The target is the microcompartment protein CcmK/EutM from Actinomycetes.

Target sequence: MMLARVTGRVWHERAVGNLDQRRLVTLQPVGETTTYVAVDLIDVSAPDLVVVAQDEAAQAAVGGDAAGIDLAVVGLVAGADAVEV

Starting binder sequence: SLYSKYSPEELEEKVKKEAEELEKVGEKYKEELGLELYVDPEAALIYIYFKKKGVSKETVYRFLDEMAPIYEKIVELKKAQ

Predicted starting complex, target first:
């Protein structure tokens, strides 16, 4: 598990298999500059601080046809000024 | 269906037990982090509220490191269903 900031949403204008039923967000892990894409299971938005499940845990949390999913938002951290970054 | 070693009722009870263990980790860090933790074991979702300001990233990561193996058990048990 890791902490990350939500930096935006990935927009879908077309139905693409089971991805049309899934929300996708962009994340920046705390202390990193790299942006990643994750499945959003809890309806988060920028600049929320979130808990992210990784690899096999992410695929199991998403369920169904989870092939290729490496990151899933599984928790929300409230109190945006709580964590020193 | 060819099933696991456990019945659906046993898997549900094991998930509930692991969710309780996860909540105990939340209680351990409650004072240090000013933490409120809610676990939805059916959805494998975690909601964290920090009542304190300026908690260190290091302390939060210690808490997450203790949660991670328990959360993975919940996810694995749900996958076995």

All complex structures described here are predicted, and every effect on binding is computed from those models rather than measured.

Relative to the starting design, V60T is predicted to bind better. Position 60 lies in the binder's second helix, and threonine packs against target L3 as valine does, with a hydroxyl in place of a methyl group. Nearby, binder M67 gains contact with target M1, while binder L64 loses target V51. These shifts do not clearly explain the improvement. The T60 variant becomes the working design.

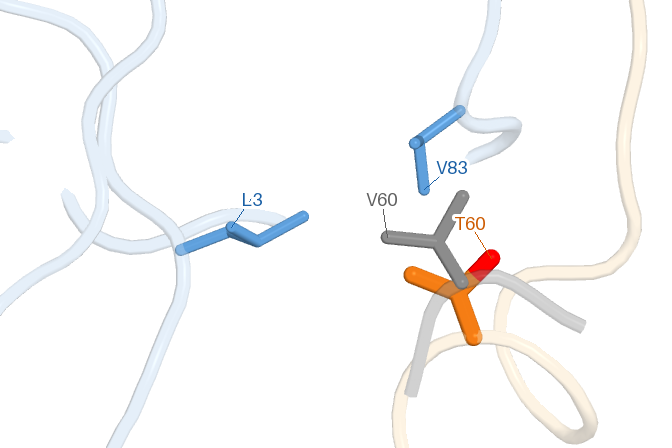
V60T is shown beside target L3 and V83, with the old side chain in gray, the new one in orange and target residues in blue. Each close-up shows one of several predicted models, with close polar atoms joined by dashes; the text follows the consensus of the predictions, so the two can differ.

Here K57W, in the same helix, is examined. Predicted binding is greatly diminished by it. Binder K57 packs against V30 in a target loop, whereas the tryptophan variant cannot be placed reliably on the target. A rigid indole may fit poorly where a flexible, charged chain lies. K57 is kept.

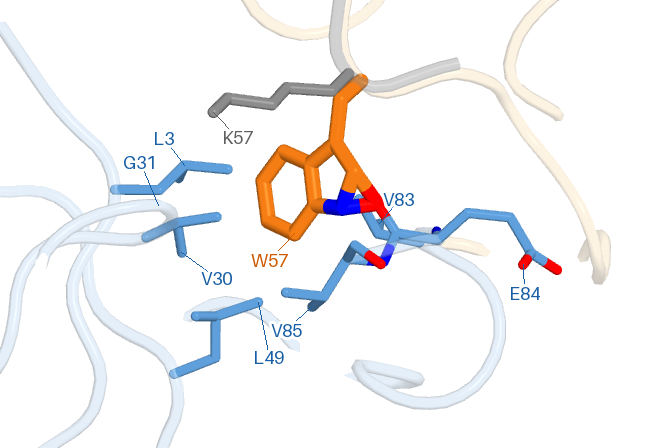
K57W is shown with target L3, V30, V83 and neighboring residues.

When V55Y is assessed, it is predicted to bind far less strongly than the working design. V55, in the binder loop preceding the second helix, makes backbone hydrogen bonds with target A82 and E84 and packs against V83. No dependable complex emerges with tyrosine, whose ring may disturb this close approach of the backbones.

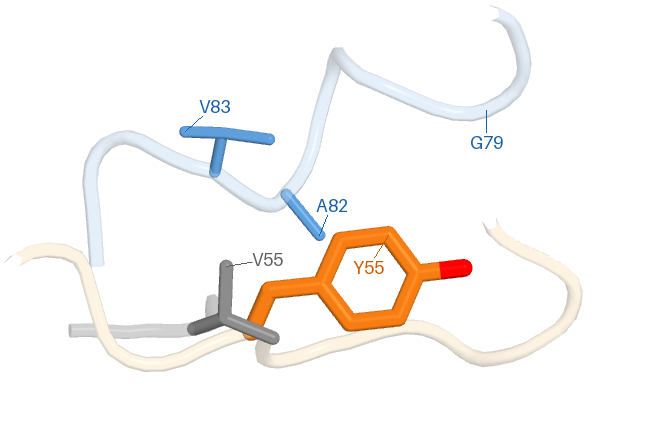
V55Y is shown with target G79, A82 and V83.

Relative to the working design, L64A is expected to bind much worse. From the second helix, binder L64 covers the target's N-terminal residues M1, M2 and L3. Alanine leaves the binding mode uncertain, plausibly because a methyl group cannot fill the space that leucine occupies on this hydrophobic patch.

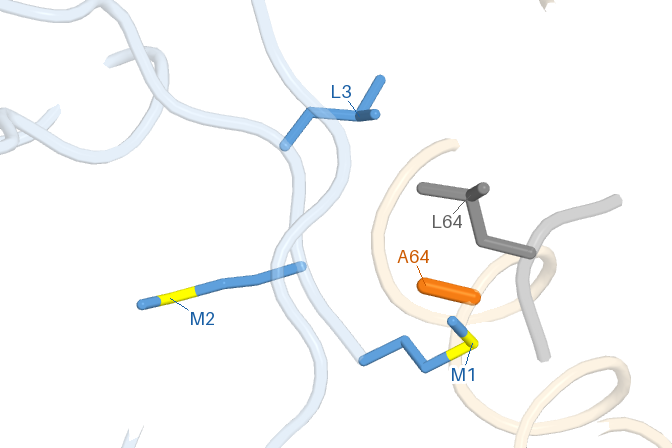
L64A is shown with target M1, M2 and L3.

The next design carries A68V, one helical turn further along. Modelled binding is sharply reduced. Binder A68 packs against target M1, and with valine no convincing arrangement of the chains is found. The branched side chain may crowd M1, and valine is also less suited to a helix than alanine.

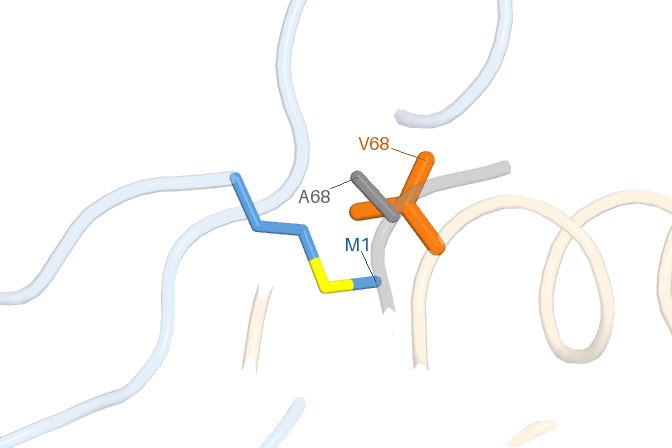
A68V is shown with target M1.

The I48T variant is expected to bind far less strongly than the working design. I48, in the binder's second strand, forms backbone hydrogen bonds with target L76 and A78 and packs against V51 and V77. The threonine variant has no well-defined position on the target. Threonine suits a strand, so the likely cost is a shorter, more polar side chain between hydrophobic surfaces.

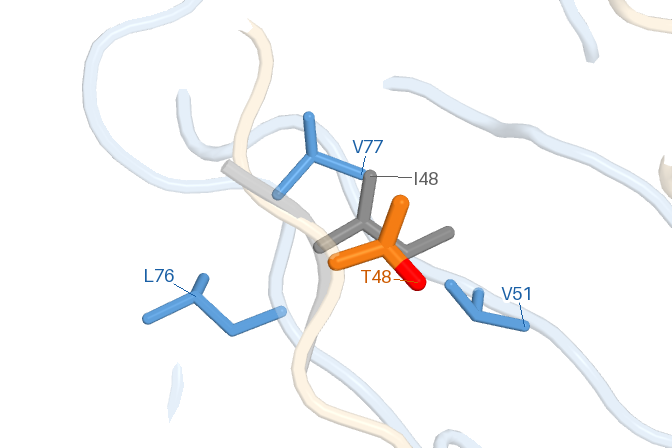
I48T is shown with target V51, L76 and V77, with the variant superimposed on the earlier design's pose.

Compared with the working design, K57I is predicted to bind much worse. Isoleucine could in principle take over the binder lysine's packing against target V30, yet the model gives no trustworthy complex. Since tryptophan behaves alike, lysine's charge or flexibility may matter more here than added hydrophobicity.

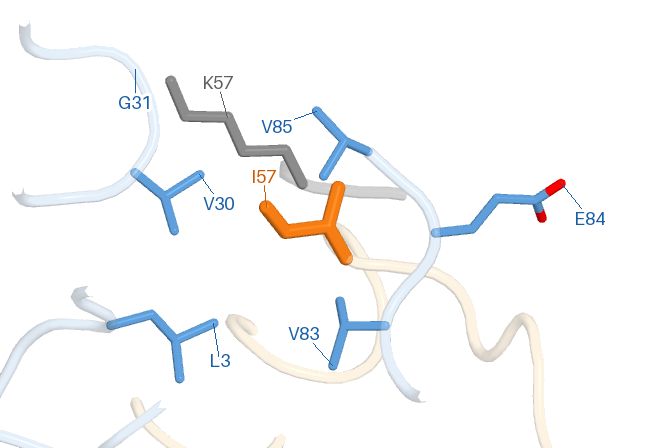
K57I is shown with target L3, V30, V83 and neighboring residues.

Here A44N, in the binder's second strand, is examined. Predicted binding falls steeply. A44 only grazes target V74, but with asparagine the placement of the binder becomes unreliable. So slight a contact does not account for the result, although a larger, polar group may be awkward beside this nonpolar surface.

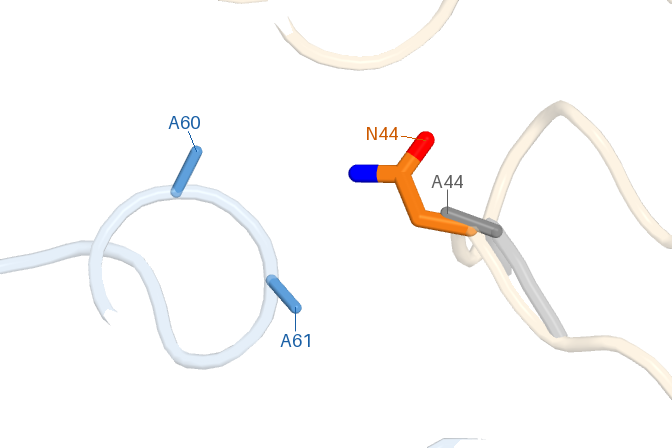
A44N is shown with target A60 and A61.

With A44I at the same position, the binder is predicted to bind less strongly than the working design. Isoleucine reaches A60 in a target helix, and binder Y61 gains packing on target L3. Along the strand, however, binder L45 loses target V74, I46 loses its backbone hydrogen bond to L76, and I48 loses V77. Extra bulk appears to loosen the strand pairing, and A44 is retained.

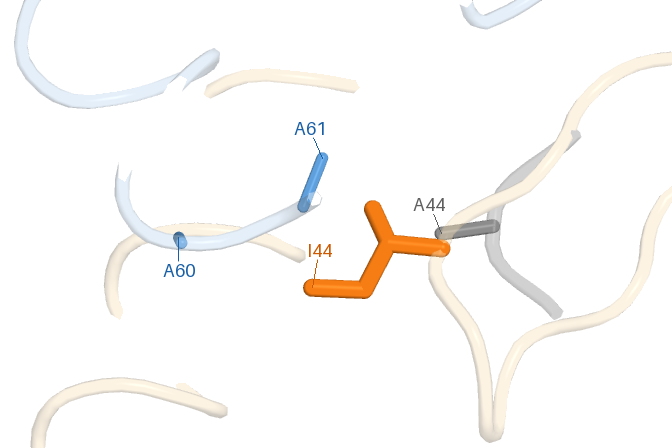
A44I is shown with target A60 and A61.

Relative to the working design, K53F is expected to bind much worse. K53, in a binder loop, only brushes target D81 and A82, though it forms a salt bridge with D81 in the starting model. Phenylalanine yields no credible complex. Removing a positive charge near the aspartate may contribute, but the light contacts leave the size of the effect unexplained.

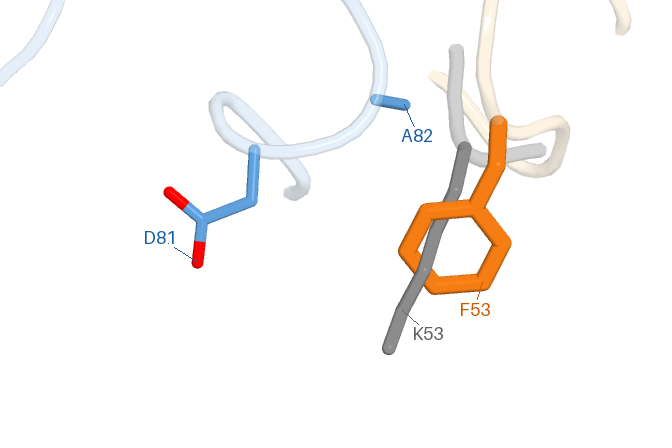
K53F is shown with target D81 and A82.

The next substitution is I48V, and computed binding is diminished by it. Valine preserves the binder's backbone hydrogen bonds to target L76 and A78 but no longer packs against V51 or V77. Binder Y61 gains contact with target L3, evidently without compensating. Taken with the larger loss for threonine, this suggests that position 48 needs both isoleucine's reach and its nonpolar character.

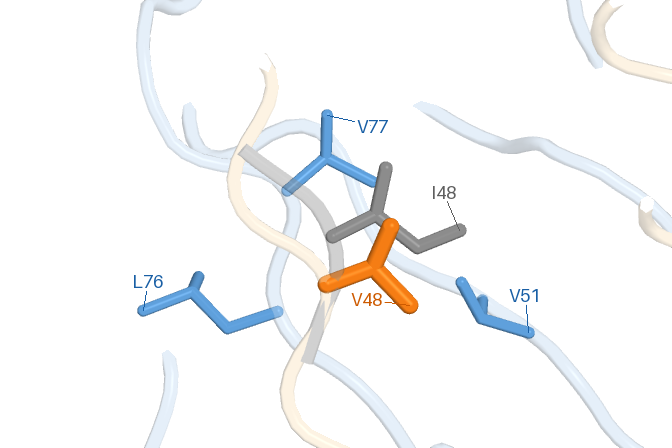
I48V is shown with target V51, L76 and V77.

When T60I is assessed, it is expected to bind less strongly than the working design. Isoleucine still packs against target L3, but binder I46 loses target M1, and both the packing of binder F50 and the backbone hydrogen bond of V55 with target A82 disappear. The larger side chain may shift the binder on the target. Of the residues tried here, compact threonine fares best, and it stays.

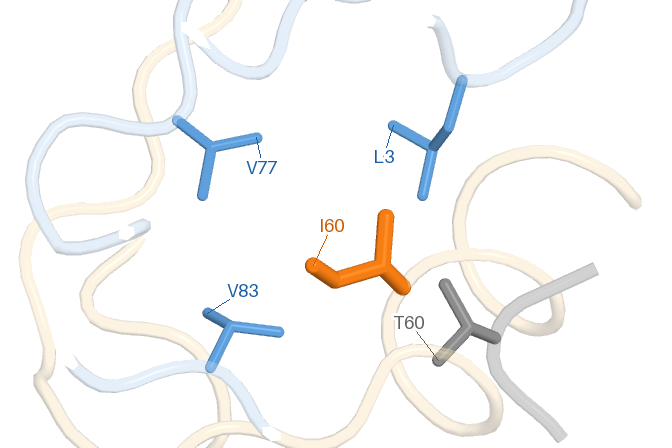
T60I is shown with target L3, V77 and V83.

Compared with the working design, Y71L is predicted to bind much worse. Y71 extends from the binder's second helix to pack against target M1 and V74. With leucine, the model does not settle on a reliable complex. Leucine is hydrophobic but shorter, and it may be unable to span these residues as the aromatic ring does.

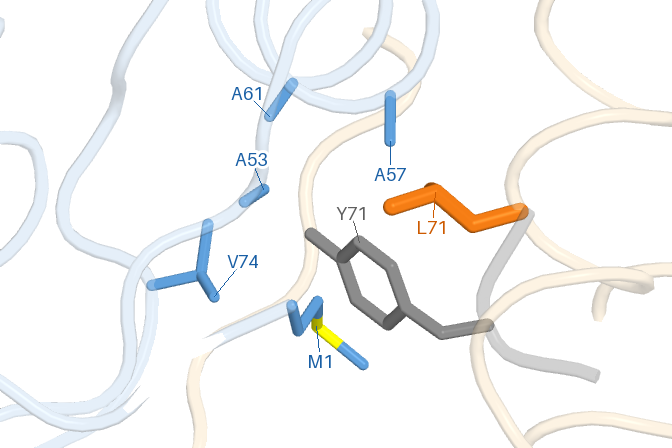
Y71L is shown with target M1, A53, A57, A61 and V74.

Here V55E is examined. Predicted binding is greatly weakened, and the binder's position on the target is uncertain. Glutamate replaces the valine that packs on target V83 and brings a negative charge near target D81 and E84. Repulsion may contribute, but the similar result with neutral tyrosine points to the loss of valine's compact fit.

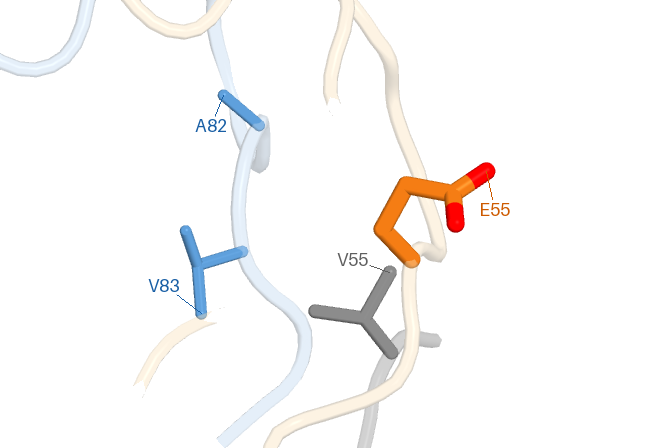
V55E is shown with target A82 and V83.

The V55F variant is predicted to bind far less strongly than the working design. Phenylalanine is nonpolar like valine, yet it too gives no dependable complex, so hydrophobicity alone appears insufficient. All the replacements tried are longer than valine, consistent with limited room where this binder loop meets target A82, V83 and E84.

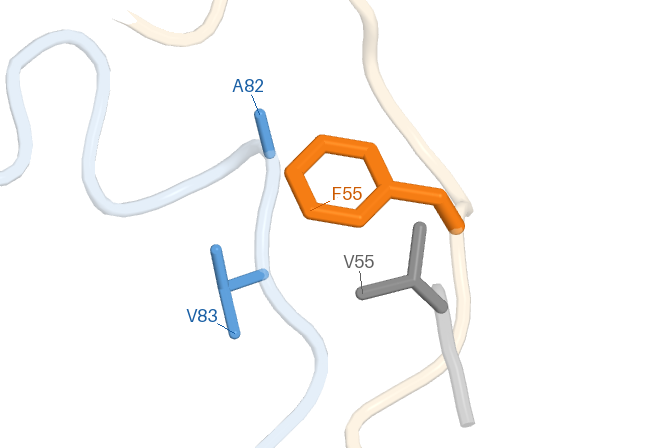
V55F is shown with target A82 and V83.

Relative to the working design, L45N is predicted to bind worse. L45, in the binder's second strand, packs against target I42 and V74, whereas asparagine only skims target A61. Binder Y47, Y49 and Y61 gain packing on target I42, L76 and L3, respectively. However, binder I46 loses target M1 and its backbone hydrogen bonds to V74 and L76. The polar amide appears to unsettle this end of the strand pairing, and the substitution is dropped.

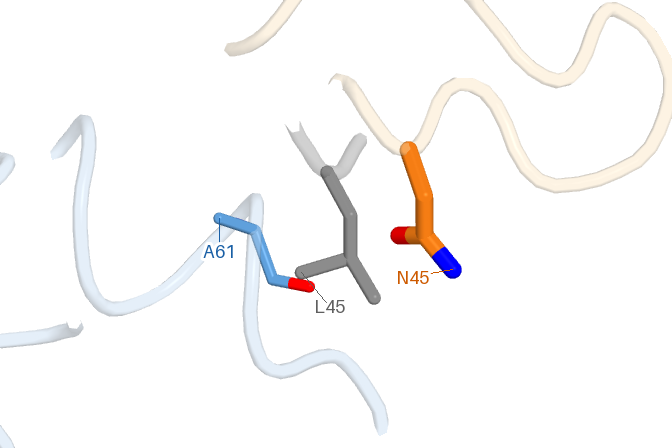
L45N is shown with target A61, with the old binder superimposed on the new pose.

The next design carries F50W, in the same strand. Predicted binding is greatly enhanced by it. Binder F50 packs against target V77, A82 and V83. Tryptophan keeps V77 and A82, reaches L3 and adds a backbone hydrogen bond to A78, while binder Y71 gains target A53. In exchange, binder V55 loses its backbone bond to target E84, K57 loses V30, and Y61 loses M2. The larger ring probably fills the hydrophobic space more fully and helps secure the strand pairing. The variant with T60 and W50 becomes the working design.

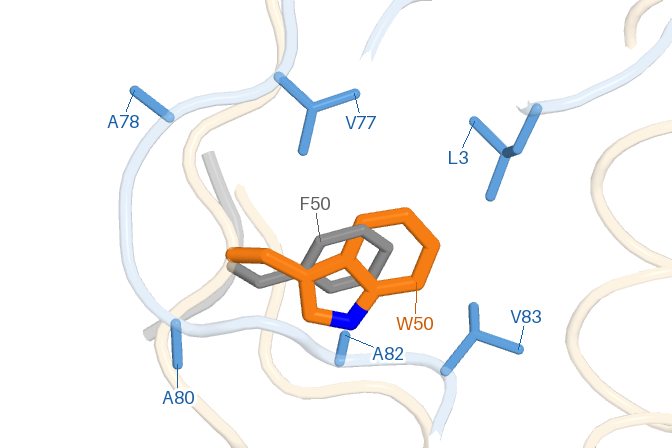
F50W is shown with target L3, V77, A78, A80, A82 and V83.

When L45A is assessed, it is predicted to bind more strongly than the working design. Alanine makes only light contact with target I42 and V74, where leucine packs firmly, and binder Y47 gains packing on target L76. Leucine's bulk thus seems dispensable, and a small nonpolar residue may let the strand settle without the disruption seen with asparagine, although that variant lacked W50. L45A is carried forward.

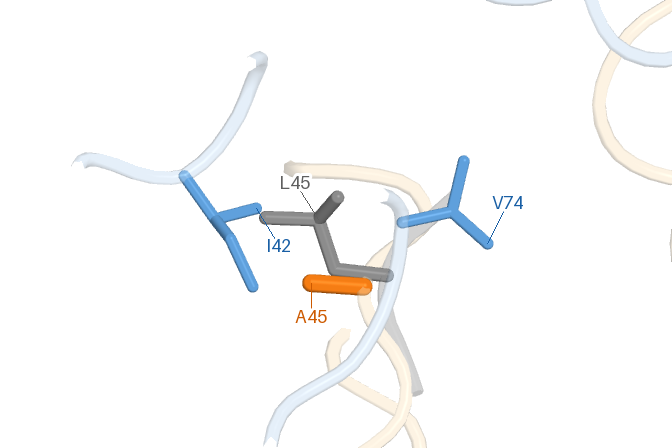
L45A is shown with target I42 and V74.

The best design combines V60T, F50W and L45A. It has a confidently modelled interface and is predicted to bind far better than the starting design.

Final binder sequence: SLYSKYSPEELEEKVKKEAEELEKVGEKYKEELGLELYVDPEAAAIYIYWKKKGVSKETTYRFLDEMAPIYEKIVELKKAQ

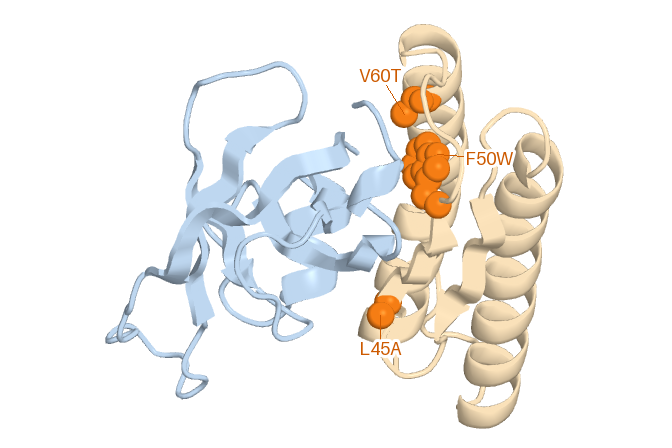
The whole final complex is shown with the target in pale blue, the binder in pale orange and the side chains that differ from the start as orange spheres.

The predictions favor a binder that pairs a strand with target V74 to A78, through backbone hydrogen bonds from binder I46, I48 and W50, and covers the adjoining nonpolar surface. Position 48 favors isoleucine against target V77, and position 50 favors tryptophan against L3, V77 and V83. Binder Y47 and Y49 add packing on target L76, A78 and G79. From the second helix, the models favor leucine at 64 over target M2 and L3, and tyrosine at 71 over M1, A53 and V74. Binder M67 also meets target M1, while E72 and V75 rest on A57, A60 and A61.

Around this core, the predictions favor small side chains: alanine at binder positions 44, 45 and 68, valine at 55 and threonine at 60. Lysine is preferred at 53 and 57, although the replacements at 53, 55, 57 and 68 were tested only before F50W, and of these positions only 53 still makes a clear contact in the final model. The changes to avoid are shortening the side chains at 48, 64 or 71, adding bulk at 44, 55, 60 or 68, placing polar groups at 44, 45 or 48, and exchanging either lysine for a hydrophobic residue.